Designing a minibinder against meso-butanediol dehydrogenase

Let's begin with a tryptophan. It sits in a loop of our target, among leucines and prolines, and several side chains of the starting binder gather around it. The target is meso-butanediol dehydrogenase/(S,S)-butanediol dehydrogenase/diacetyl reductase from Actinomycetes, and the binder is a helical miniprotein of 91 residues. Every structure and binding effect I describe is computed, not measured.

Here is the target: MTKTDGDVFGRLDGRVVLVTGAASGIGAASVRLFRAVGAEVVGVDLVAGEGIVQADVSDPAQVAEVVDAVASRHGRLDVVHGNAGVNVPGRPHSLTDADYRKVMGVCCDANFYLVRSAVGHMRAHGGVFVFTSSMCGVAATPRSPVYNMAKHALIGLAQSVAVDYGAQGIRAVALVTGPTHTGMVDELWPPGPLRDSLAATTSAGRLAAPEEQARAAVFAALPGSSFLTGCALTVDGGATAGWNEMARTMLTLKAV

And here is the starting binder: GLIDDFISFLKEVRRLVFEFFKKIDATDDIEEMRALFRELVKELDEALESRMEKYKDKSPEERERIRKIYEAIIVAVMSPYARALYFLIIN

The two are predicted to dock like this:
């Protein structure tokens, strides 16, 4: 058994990856993990930072400028991980047009702009789009109607890219992510029964590390995933698989 | 007895959670939601620790078993809402 037998999915050596929402959470992990498989990675965020191109991805002109600059500077563009996201809580009757445009602009429109700007750089050699969707892309949570709409739309966008560009080797995958352990979780959900109540919503009995979501993004983009396209890839620890809360409560009561 | 203590705790947890959701329902301000949630975390922790004082003279093993039941009560009440709260206050 050689080292190459363990790497059935290949690497991204010499490939160029663009990640949005790159300053924190899943995006930051995505930058690190794409680099770990050999890619040259450019991160984009509203927040300035070391190695981060500052841009508002809800602005189509800024997306076009960043995408074209990356492709020109590096001579190619191979993977785009559209990961930027935002939510504005509310119910349909109380949300303003500005609230609607903010959430749709960042979560949905930005990913369309990334596709529109990047496909031209990929048509000769192929490429991959990975969209960070959510379990809110296949079901709804309360008081998040525009977020739910936007995350559902990303699955349709992945399907559309696959249908329109698949013959040119361009793939698209939407990640259906579950509850993920970010720095805000430590602040709001300290260890204890409330964090356990959130953990109980998954079959795994815990939240994902940001790296677990990012590894799914890398997996979707690797050469070995060449037939994975136009689909939703669920990485939610079983959160949408069934009635996890009831099963976990019953097991806890039996153990005591 | 112990069952009566657990039933009493369930009622207290339901009351705290009900009052929390009344306050959450009255706001769309994410920072106010976060502050209310931090308050709930503190209130539930205090309620649990207050109940555990009754059993301070029990063995470490027995206290841990009793604590797990009190914690399971909190989990049972909160878990139907936890996913929705995550999406409301983390993003």
């Amino acid at each position: 058994m050689t080292k190459t037998d363990g790497d059935v999915f290949g690497r991204l050596d010499g490939r160029v990856v663009l990640v949005t929402g790159a300053a924190s959470g899943i995006g930051a992990a995505s930058v690190r993990l794409f680099r770990a498989v050999g890619a040259e990675v450019v991160g984009v965020d509203l927040v300035a930072g070391e190695g981060i191109v500052q841009a508002d991805v809800s602005d189509p002109a800024q997306v076009a400028e960043v995408v074209d600059a990356v492709a020109s500077r590096h001579g190619r563009l191979d993977v785009v991980h559209g990961n930027a996201g935002v939510n504005v809580p509310g119910r349909p009757h109380s949300l303003t047009d500005a609230d609607y445009r903010k959430v749709m602009g960042v979560c949905c429109d930005a990913n369309f702009y990334l596709v529109r700007s990047a496909v031209g750089h990929m048509r000769a050699h192929g490429g991959v789009f990975v969209f960070t969707s959510s379990m809110c892309g296949v079901a709804a949570t309360p008081r998040s109607p525009v977020y739910n709409m936007a995350k559902h739309a990303l699955i349709g966008l992945a399907q559309s890219v696959a249908v329109d560009y698949g013959a040119q080797g361009i793939r698209a995958v939407a990640l259906v992510t579950g509850p993920t352990h970010t720095g805000m979780v430590d602040e709001l959900w300290p260890p204890g029964p409330l964090r356990d109540s959130l953990a109980a919503t998954t079959s795994a009995g815990r939240l994902a590390a940001p790296e677990e979501q990012a590894r799914a993004a890398v997996f979707a983009a690797l050469p070995g995933s060449s037939f994975l396209t136009g689909c939703a890839l669920t990485v939610d620890g079983g959160a949408t698989a069934g009635w996890n809360e009831m099963a976990r409560t019953m097991l806890t009561l039996k153990a005591v | 007895g112990l069952i009566d203590d657990f039933i009493s705790f369930l009622k207290e947890v339901r009351r705290l959670v009900f009052e929390f959701f009344k306050k959450i329902d009255a706001t769309d301000d994410i920072e106010e939601m976060r502050a209310l949630f931090r308050e709930l975390v503190k209130e539930l922790d205090e309620a649990l620790e207050s109940r555990m004082e009754k059993y301070k003279d029990k063995s470490p093993e027995e206290r841990e078993r009793i604590r797990k039941i009190y914690e399971a009560i909190i989990v049972a009440v909160m878990s139907p809402y936890a996913r929705a709260l995550y999406f409301l206050i983390i993003n």

That tryptophan is the target's W189. Binder helices 2 and 3 cover it and its neighbors L188 and L194, while the end of helix 1 and the following loop meet the target's R91 and R143. Each variant is made from the best design so far and judged against it.

1. We start at the end of helix 1 with I24M and D25N. The backbone of I24 hydrogen-bonds to the target's R143, and D25 forms a salt bridge with its R91. Introducing these swaps leaves predicted affinity about the same, so we keep the starting design. M24 preserves the backbone bond, as you might expect of a main-chain contact. N25 only grazes the two arginines, which suggests that this salt bridge is dispensable.

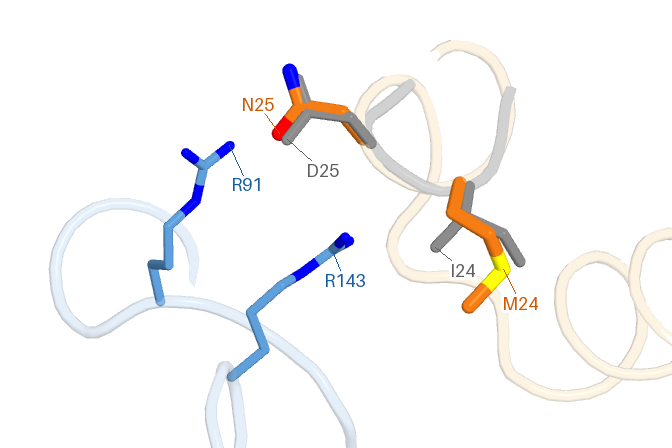
I24M and D25N beside the target's R91 and R143, with old side chains in gray, new ones in orange and target residues in blue. The close-ups each come from a single predicted structure, whose polar contacts are dashed; the text goes by what most predictions agree on, which may be fewer bonds.

2. Now take R65A and L85I in helix 3. R65 hardly reaches the target's V256, while L85 rests against its W189. In this binder, the pair does not appreciably alter modelled binding, and we leave it behind. A65 has no lasting contact, and I85 still meets the tryptophan, so one aliphatic side chain apparently substitutes for the other.

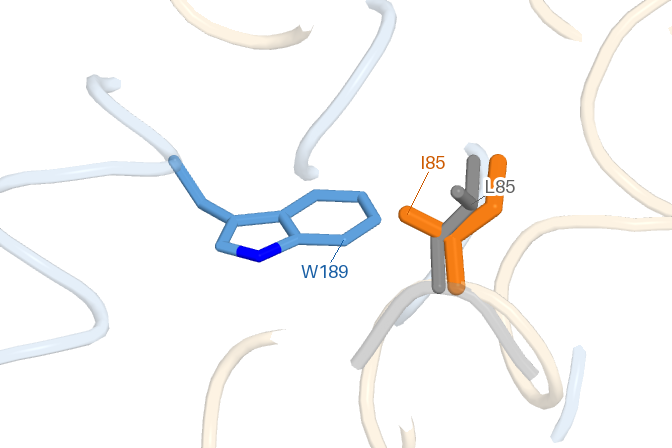
L85I next to the target's W189.

3. This variant combines D25E with S79V. D25 pairs with the target's R91, and S79, in helix 3, lies against its S197 and E245. The computed binding call is a gain, and both swaps carry forward. The partners stay the same. Glutamate may reach the arginine more comfortably, or valine may fill the space better than serine, but I can't divide the credit.

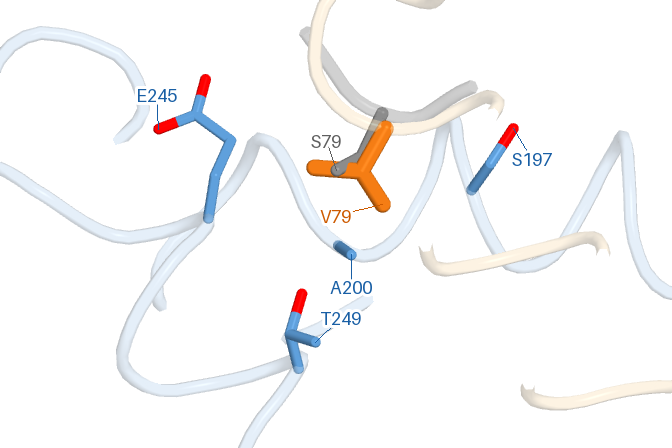
S79V with the target's S197, A200, E245 and T249.

4. Near the end of helix 3 we try F87S. The phenylalanine nestles against the target's M135, C136 and T141. Here's my read on the prediction: probably a loss in affinity, so F87 stays. Serine only skims nearby target residues, including T141 and P142, and contacts rearrange around the binder's first loop. The likely cost is removing a nonpolar ring from two sulfur-containing side chains that suit it.

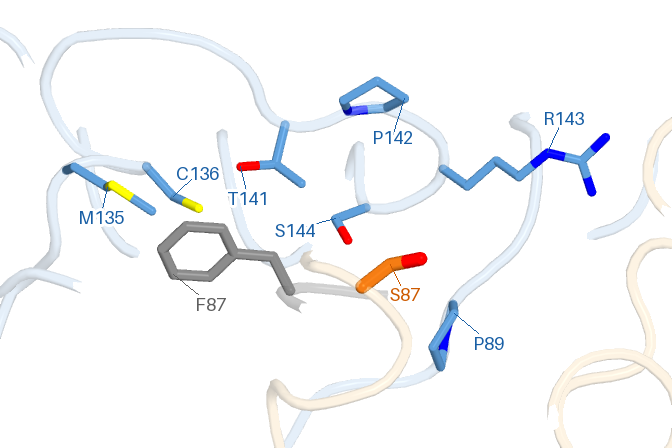
F87S among the target's P89, M135, C136, T141, P142, R143 and S144.

5. Consider A82L, also in helix 3, where alanine sits among the target's W189, S197 and L198. Introducing leucine sharply lowers predicted affinity, and we discard it. L82 touches W189 and S197 but not L198, while the binder's V79 and R83 lose contact with the target's S197 and T201, respectively. I infer that leucine is too big and props the helix away.

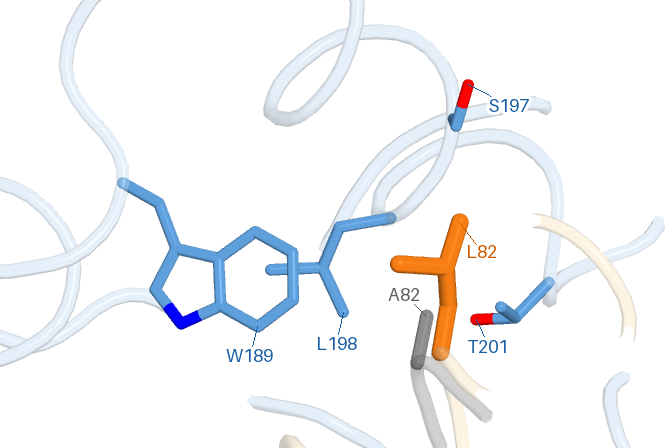
A82L with the target's W189, S197, L198 and T201.

6. Over in helix 2 comes F37M. The ring lies on the target's L188, W189 and L194. In this binder, the swap is predicted to boost binding, and it joins the best design so far. Methionine keeps those same partners, and the binder's L88 gains contact with the target's R143. A flexible chain perhaps follows this hydrophobic surface better than a rigid ring.

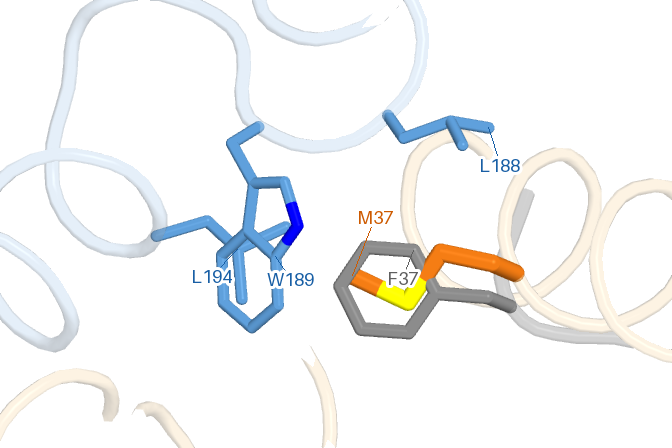
F37M beside the target's L188, W189 and L194.

7. Back in helix 3, we pair E71L with F87W. E71 touches the target's P193, and F87 meets its M135, C136 and T141. The modelled binding call is a loss, so neither is kept. L71 still touches P193. W87 spreads onto the target's S134, T177 and G178, while the binder's L85 comes off W189. The larger ring may displace the helix, though E71L could also be responsible.

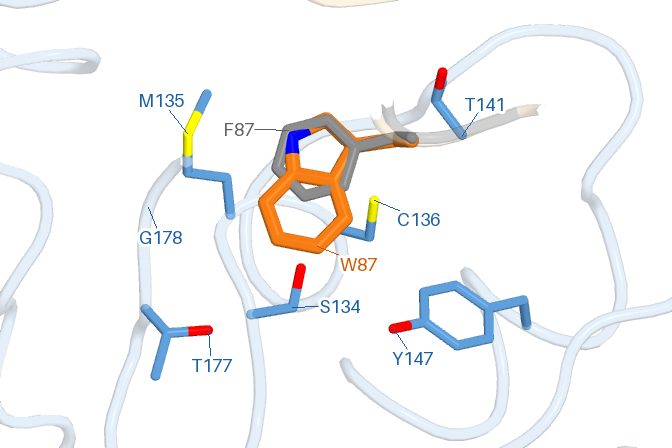
F87W among the target's S134, M135, C136, T141, Y147, T177 and G178.

8. What about R34D and R38A in helix 2? R34 lies along the target's M184 and L188, and R38 forms a salt bridge with its E187. My read on the computation is probably a large loss in affinity, and both arginines stay. D34 retains only L188, and A38 has no persistent partner. Removing positive charges and adding a negative one near E187 plausibly hurts, as may the shorter reach, but the swaps aren't tested separately.

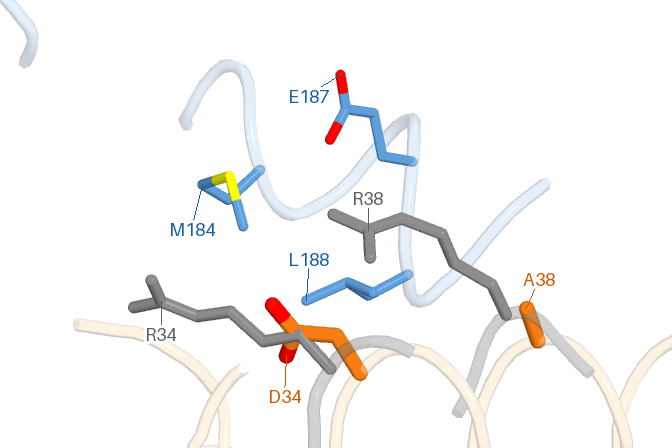
R34D and R38A facing the target's M184, E187 and L188.

9. Next are V41I in helix 2 and I89P at the end of helix 3. V41 contacts the target's P190 and L194, and I89 its L188. Introducing the pair greatly lowers expected affinity, so we drop it. I41 adds L188, and the new proline still touches that leucine, but the binder's M37 and L88 lose some contact. I suspect proline, which lacks the amide hydrogen a helix uses, although crowding by I41 is also possible.

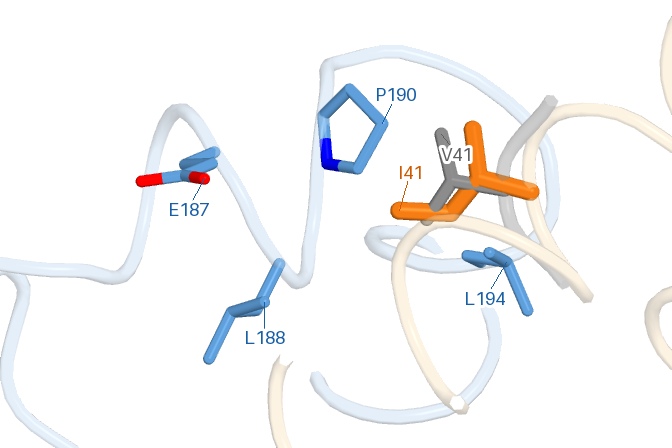
V41I with the target's E187, L188, P190 and L194.

10. E71D shortens the acidic side chain resting on the target's P193. In this binder, the swap makes little difference to predicted binding, and E71 remains. Aspartate touches the same proline, so the extra length seems unnecessary.

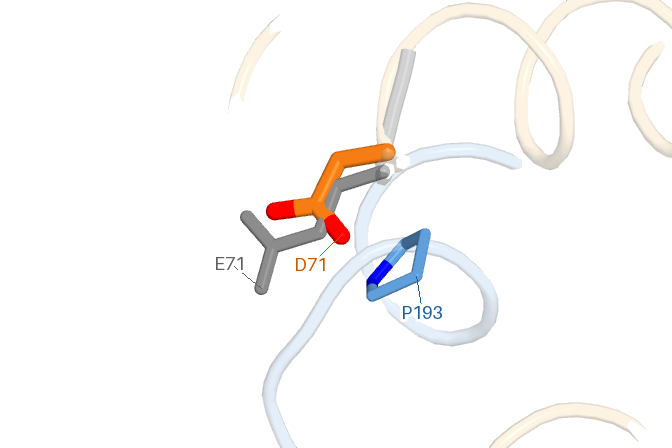
E71D next to the target's P193.

11. Now we combine I7R with A82S. I7, in helix 1, has no regular contact with the target, while A82 faces its W189, S197 and L198. The predicted binding call is a gain, and both swaps enter the best design so far. R7 also stays out of contact. S82 hydrogen-bonds to W189 and S197 while still touching L198, and the backbone of the binder's A84 gains a bond to the target's T141. A small hydroxyl finding polar partners is an attractive explanation, but I can't exclude a contribution from R7.

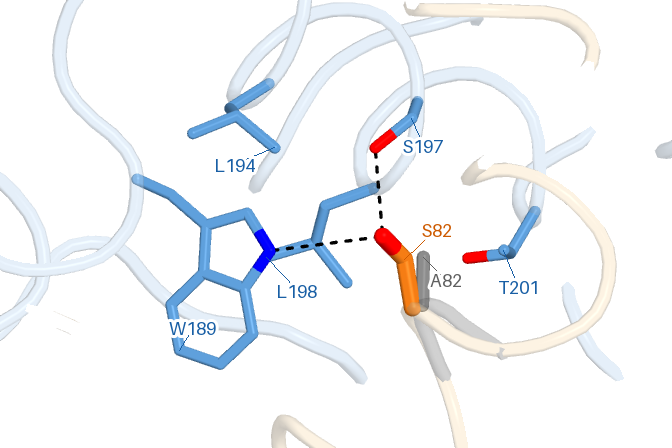
A82S among the target's W189, L194, S197, L198 and T201.

12. E71D returns, this time with A84Y. E71 meets the target's P193, and A84 touches its P142 and bonds to its T141. Here's my read on the model: probably no real difference in affinity, so we adopt neither. D71 keeps P193. Y84 keeps P142 and hydrogen-bonds to the target's R143, but the T141 bond goes, as does the bond from the binder's S82 to W189. These changes may simply cancel.

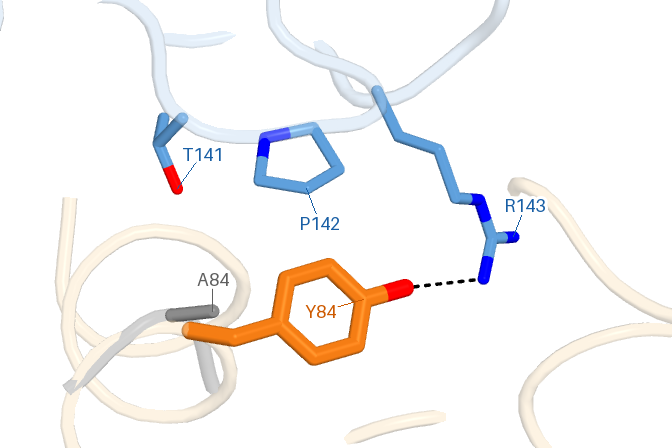
A84Y beside the target's T141, P142 and R143.

13. I24V trims the helix 1 residue whose backbone bonds to the target's R143. Introducing valine keeps computed affinity roughly level, and we stay with isoleucine. The bond survives, as it does with methionine, suggesting some freedom in nonpolar side-chain size here.

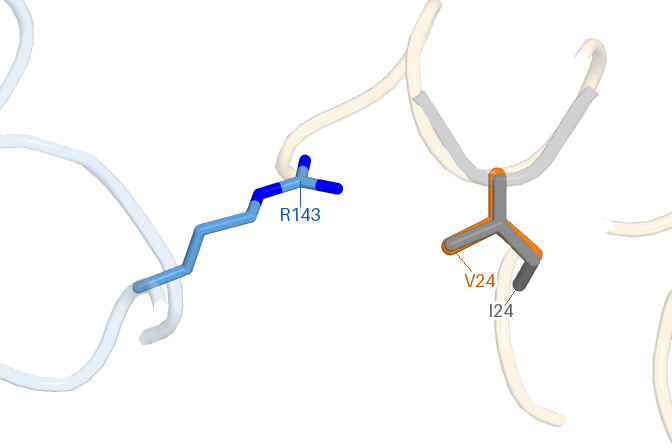
I24V next to the target's R143.

14. Take I24Q together with A84I. The old residues make backbone bonds to the target's R143 and T141, respectively, and A84 also touches its P142. In this binder, the pair is expected to reduce binding, and we set it aside. Q24 keeps its bond, while I84 retains only P142, and several helix 2 contacts slip. The tyrosine variant also loses the T141 bond, so that alone is a weak explanation. Branching at 84 or polarity at 24 might matter, but the contacts don't settle it.

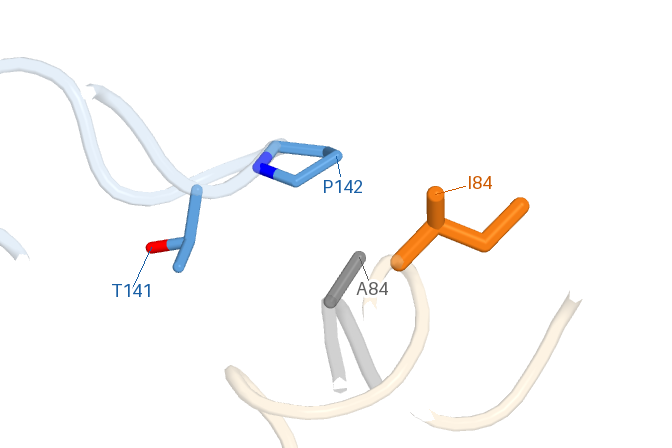
A84I with the target's T141 and P142.

15. Here we have R83S and L85A in helix 3. R83 touches the target's M135 and T201, hydrogen-bonds to its A239 backbone and forms a salt bridge with its E245. L85 leans on the target's W189. The computed binding call is a heavy loss, so neither swap survives. S83 merely brushes T201, A85 scarcely reaches W189, and neighboring hydrogen bonds disappear. Losing the arginine's network probably matters, though uncovering the tryptophan may share the blame.

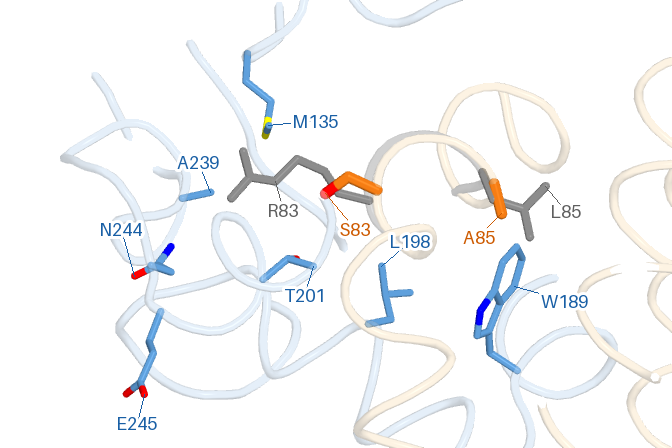
R83S and L85A among the target's M135, W189, L198, T201, A239, N244 and E245.

16. I89L reshapes a side chain that now contacts the target's L188 and W189. My read on this prediction is probably no real change in affinity, and I89 stays. Leucine covers both residues, so it seems an adequate hydrophobic substitute. The bond from the binder's S82 to W189 drops out again, hinting that it isn't essential.

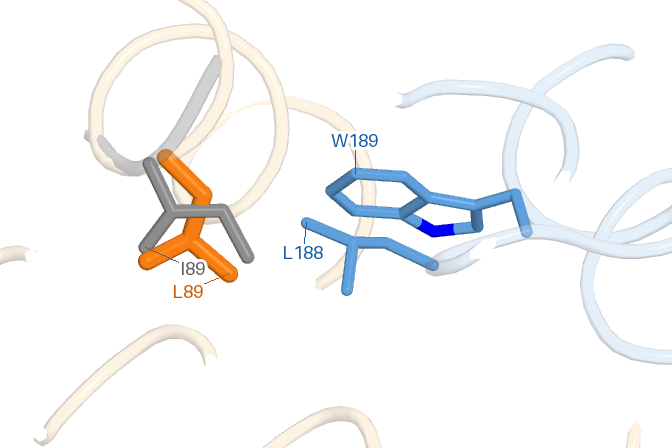
I89L beside the target's L188 and W189.

17. We turn to E71L with A72F in helix 3. E71 rests on the target's P193, and A72 only just reaches its T252 and L253. Introducing these swaps lowers predicted affinity steeply, and we keep neither. L71 holds P193 and F72 presses against T252 and L253, but the binder shifts position, and its M33 and V41 lose hydrophobic contacts. The ring may lever the binder out of place, although E71L is never tested alone.

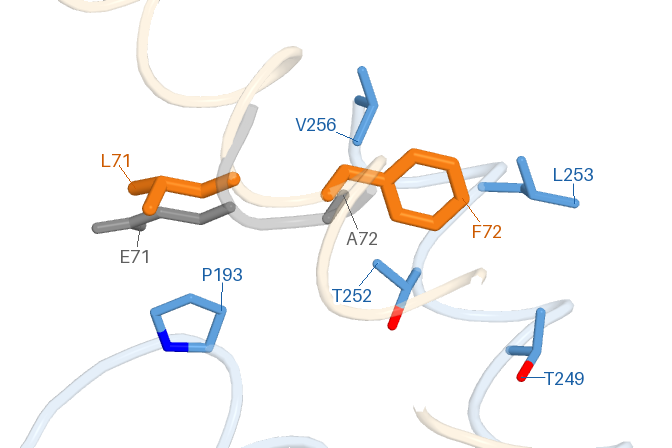
E71L and A72F with the target's P193, T249, T252, L253 and V256.

The best design overall is therefore variant 11, carrying I7R, D25E, F37M, S79V and A82S. It is predicted to bind far better than the starting binder, and its interface is modelled with confidence.

Here is its sequence: GLIDDFRSFLKEVRRLVFEFFKKIEATDDIEEMRALMRELVKELDEALESRMEKYKDKSPEERERIRKIYEAIIVAVMVPYSRALYFLIIN

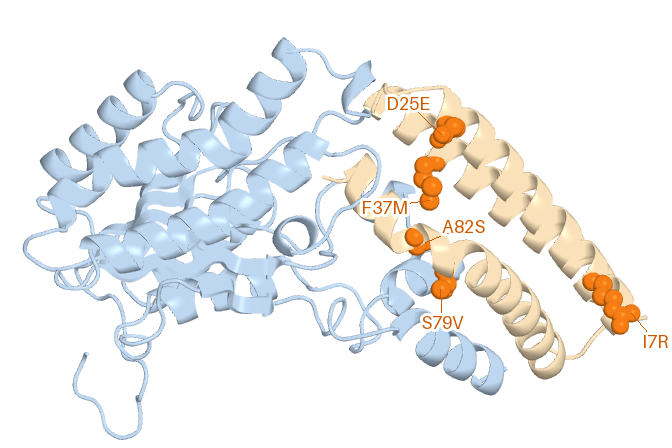
The whole final complex, with the target in pale blue, the binder in pale orange and side chains that differ from the start as orange spheres.

So what does this target want? Around its L188, W189 and L194, the predictions favor a hydrophobic cover from binder positions 37, 41, 85 and 89. Methionine beats phenylalanine at 37, the only gain traced to a single swap, and either leucine or isoleucine serves at 85 and 89. The binder's Y86 and I90 also meet the tryptophan, but remain untested.

Along helix 3, the favored design has valine at 79, a small residue such as serine at 82, arginine at 83 reaching the target's E245, and phenylalanine at 87 against its M135 and C136. Helix 2 keeps arginines at 34 and 38 near the target's M184 and E187. Acidic residues at binder positions 25 and 28 face the target's R91 and R143, and modest changes at 24, 25 and 71 appear tolerated.

The predictions argue against bulk at 82 and a tiny polar residue at 87. With less certainty, because the swaps come in pairs, they also discourage stripping the arginines at 34, 38 and 83, shrinking 85, or placing leucine at 71, phenylalanine at 72, tryptophan at 87 or proline at 89, and they disfavor I24Q with A84I. Overall, they favor side chains that fit the available space while leaving their neighbors' contacts in place.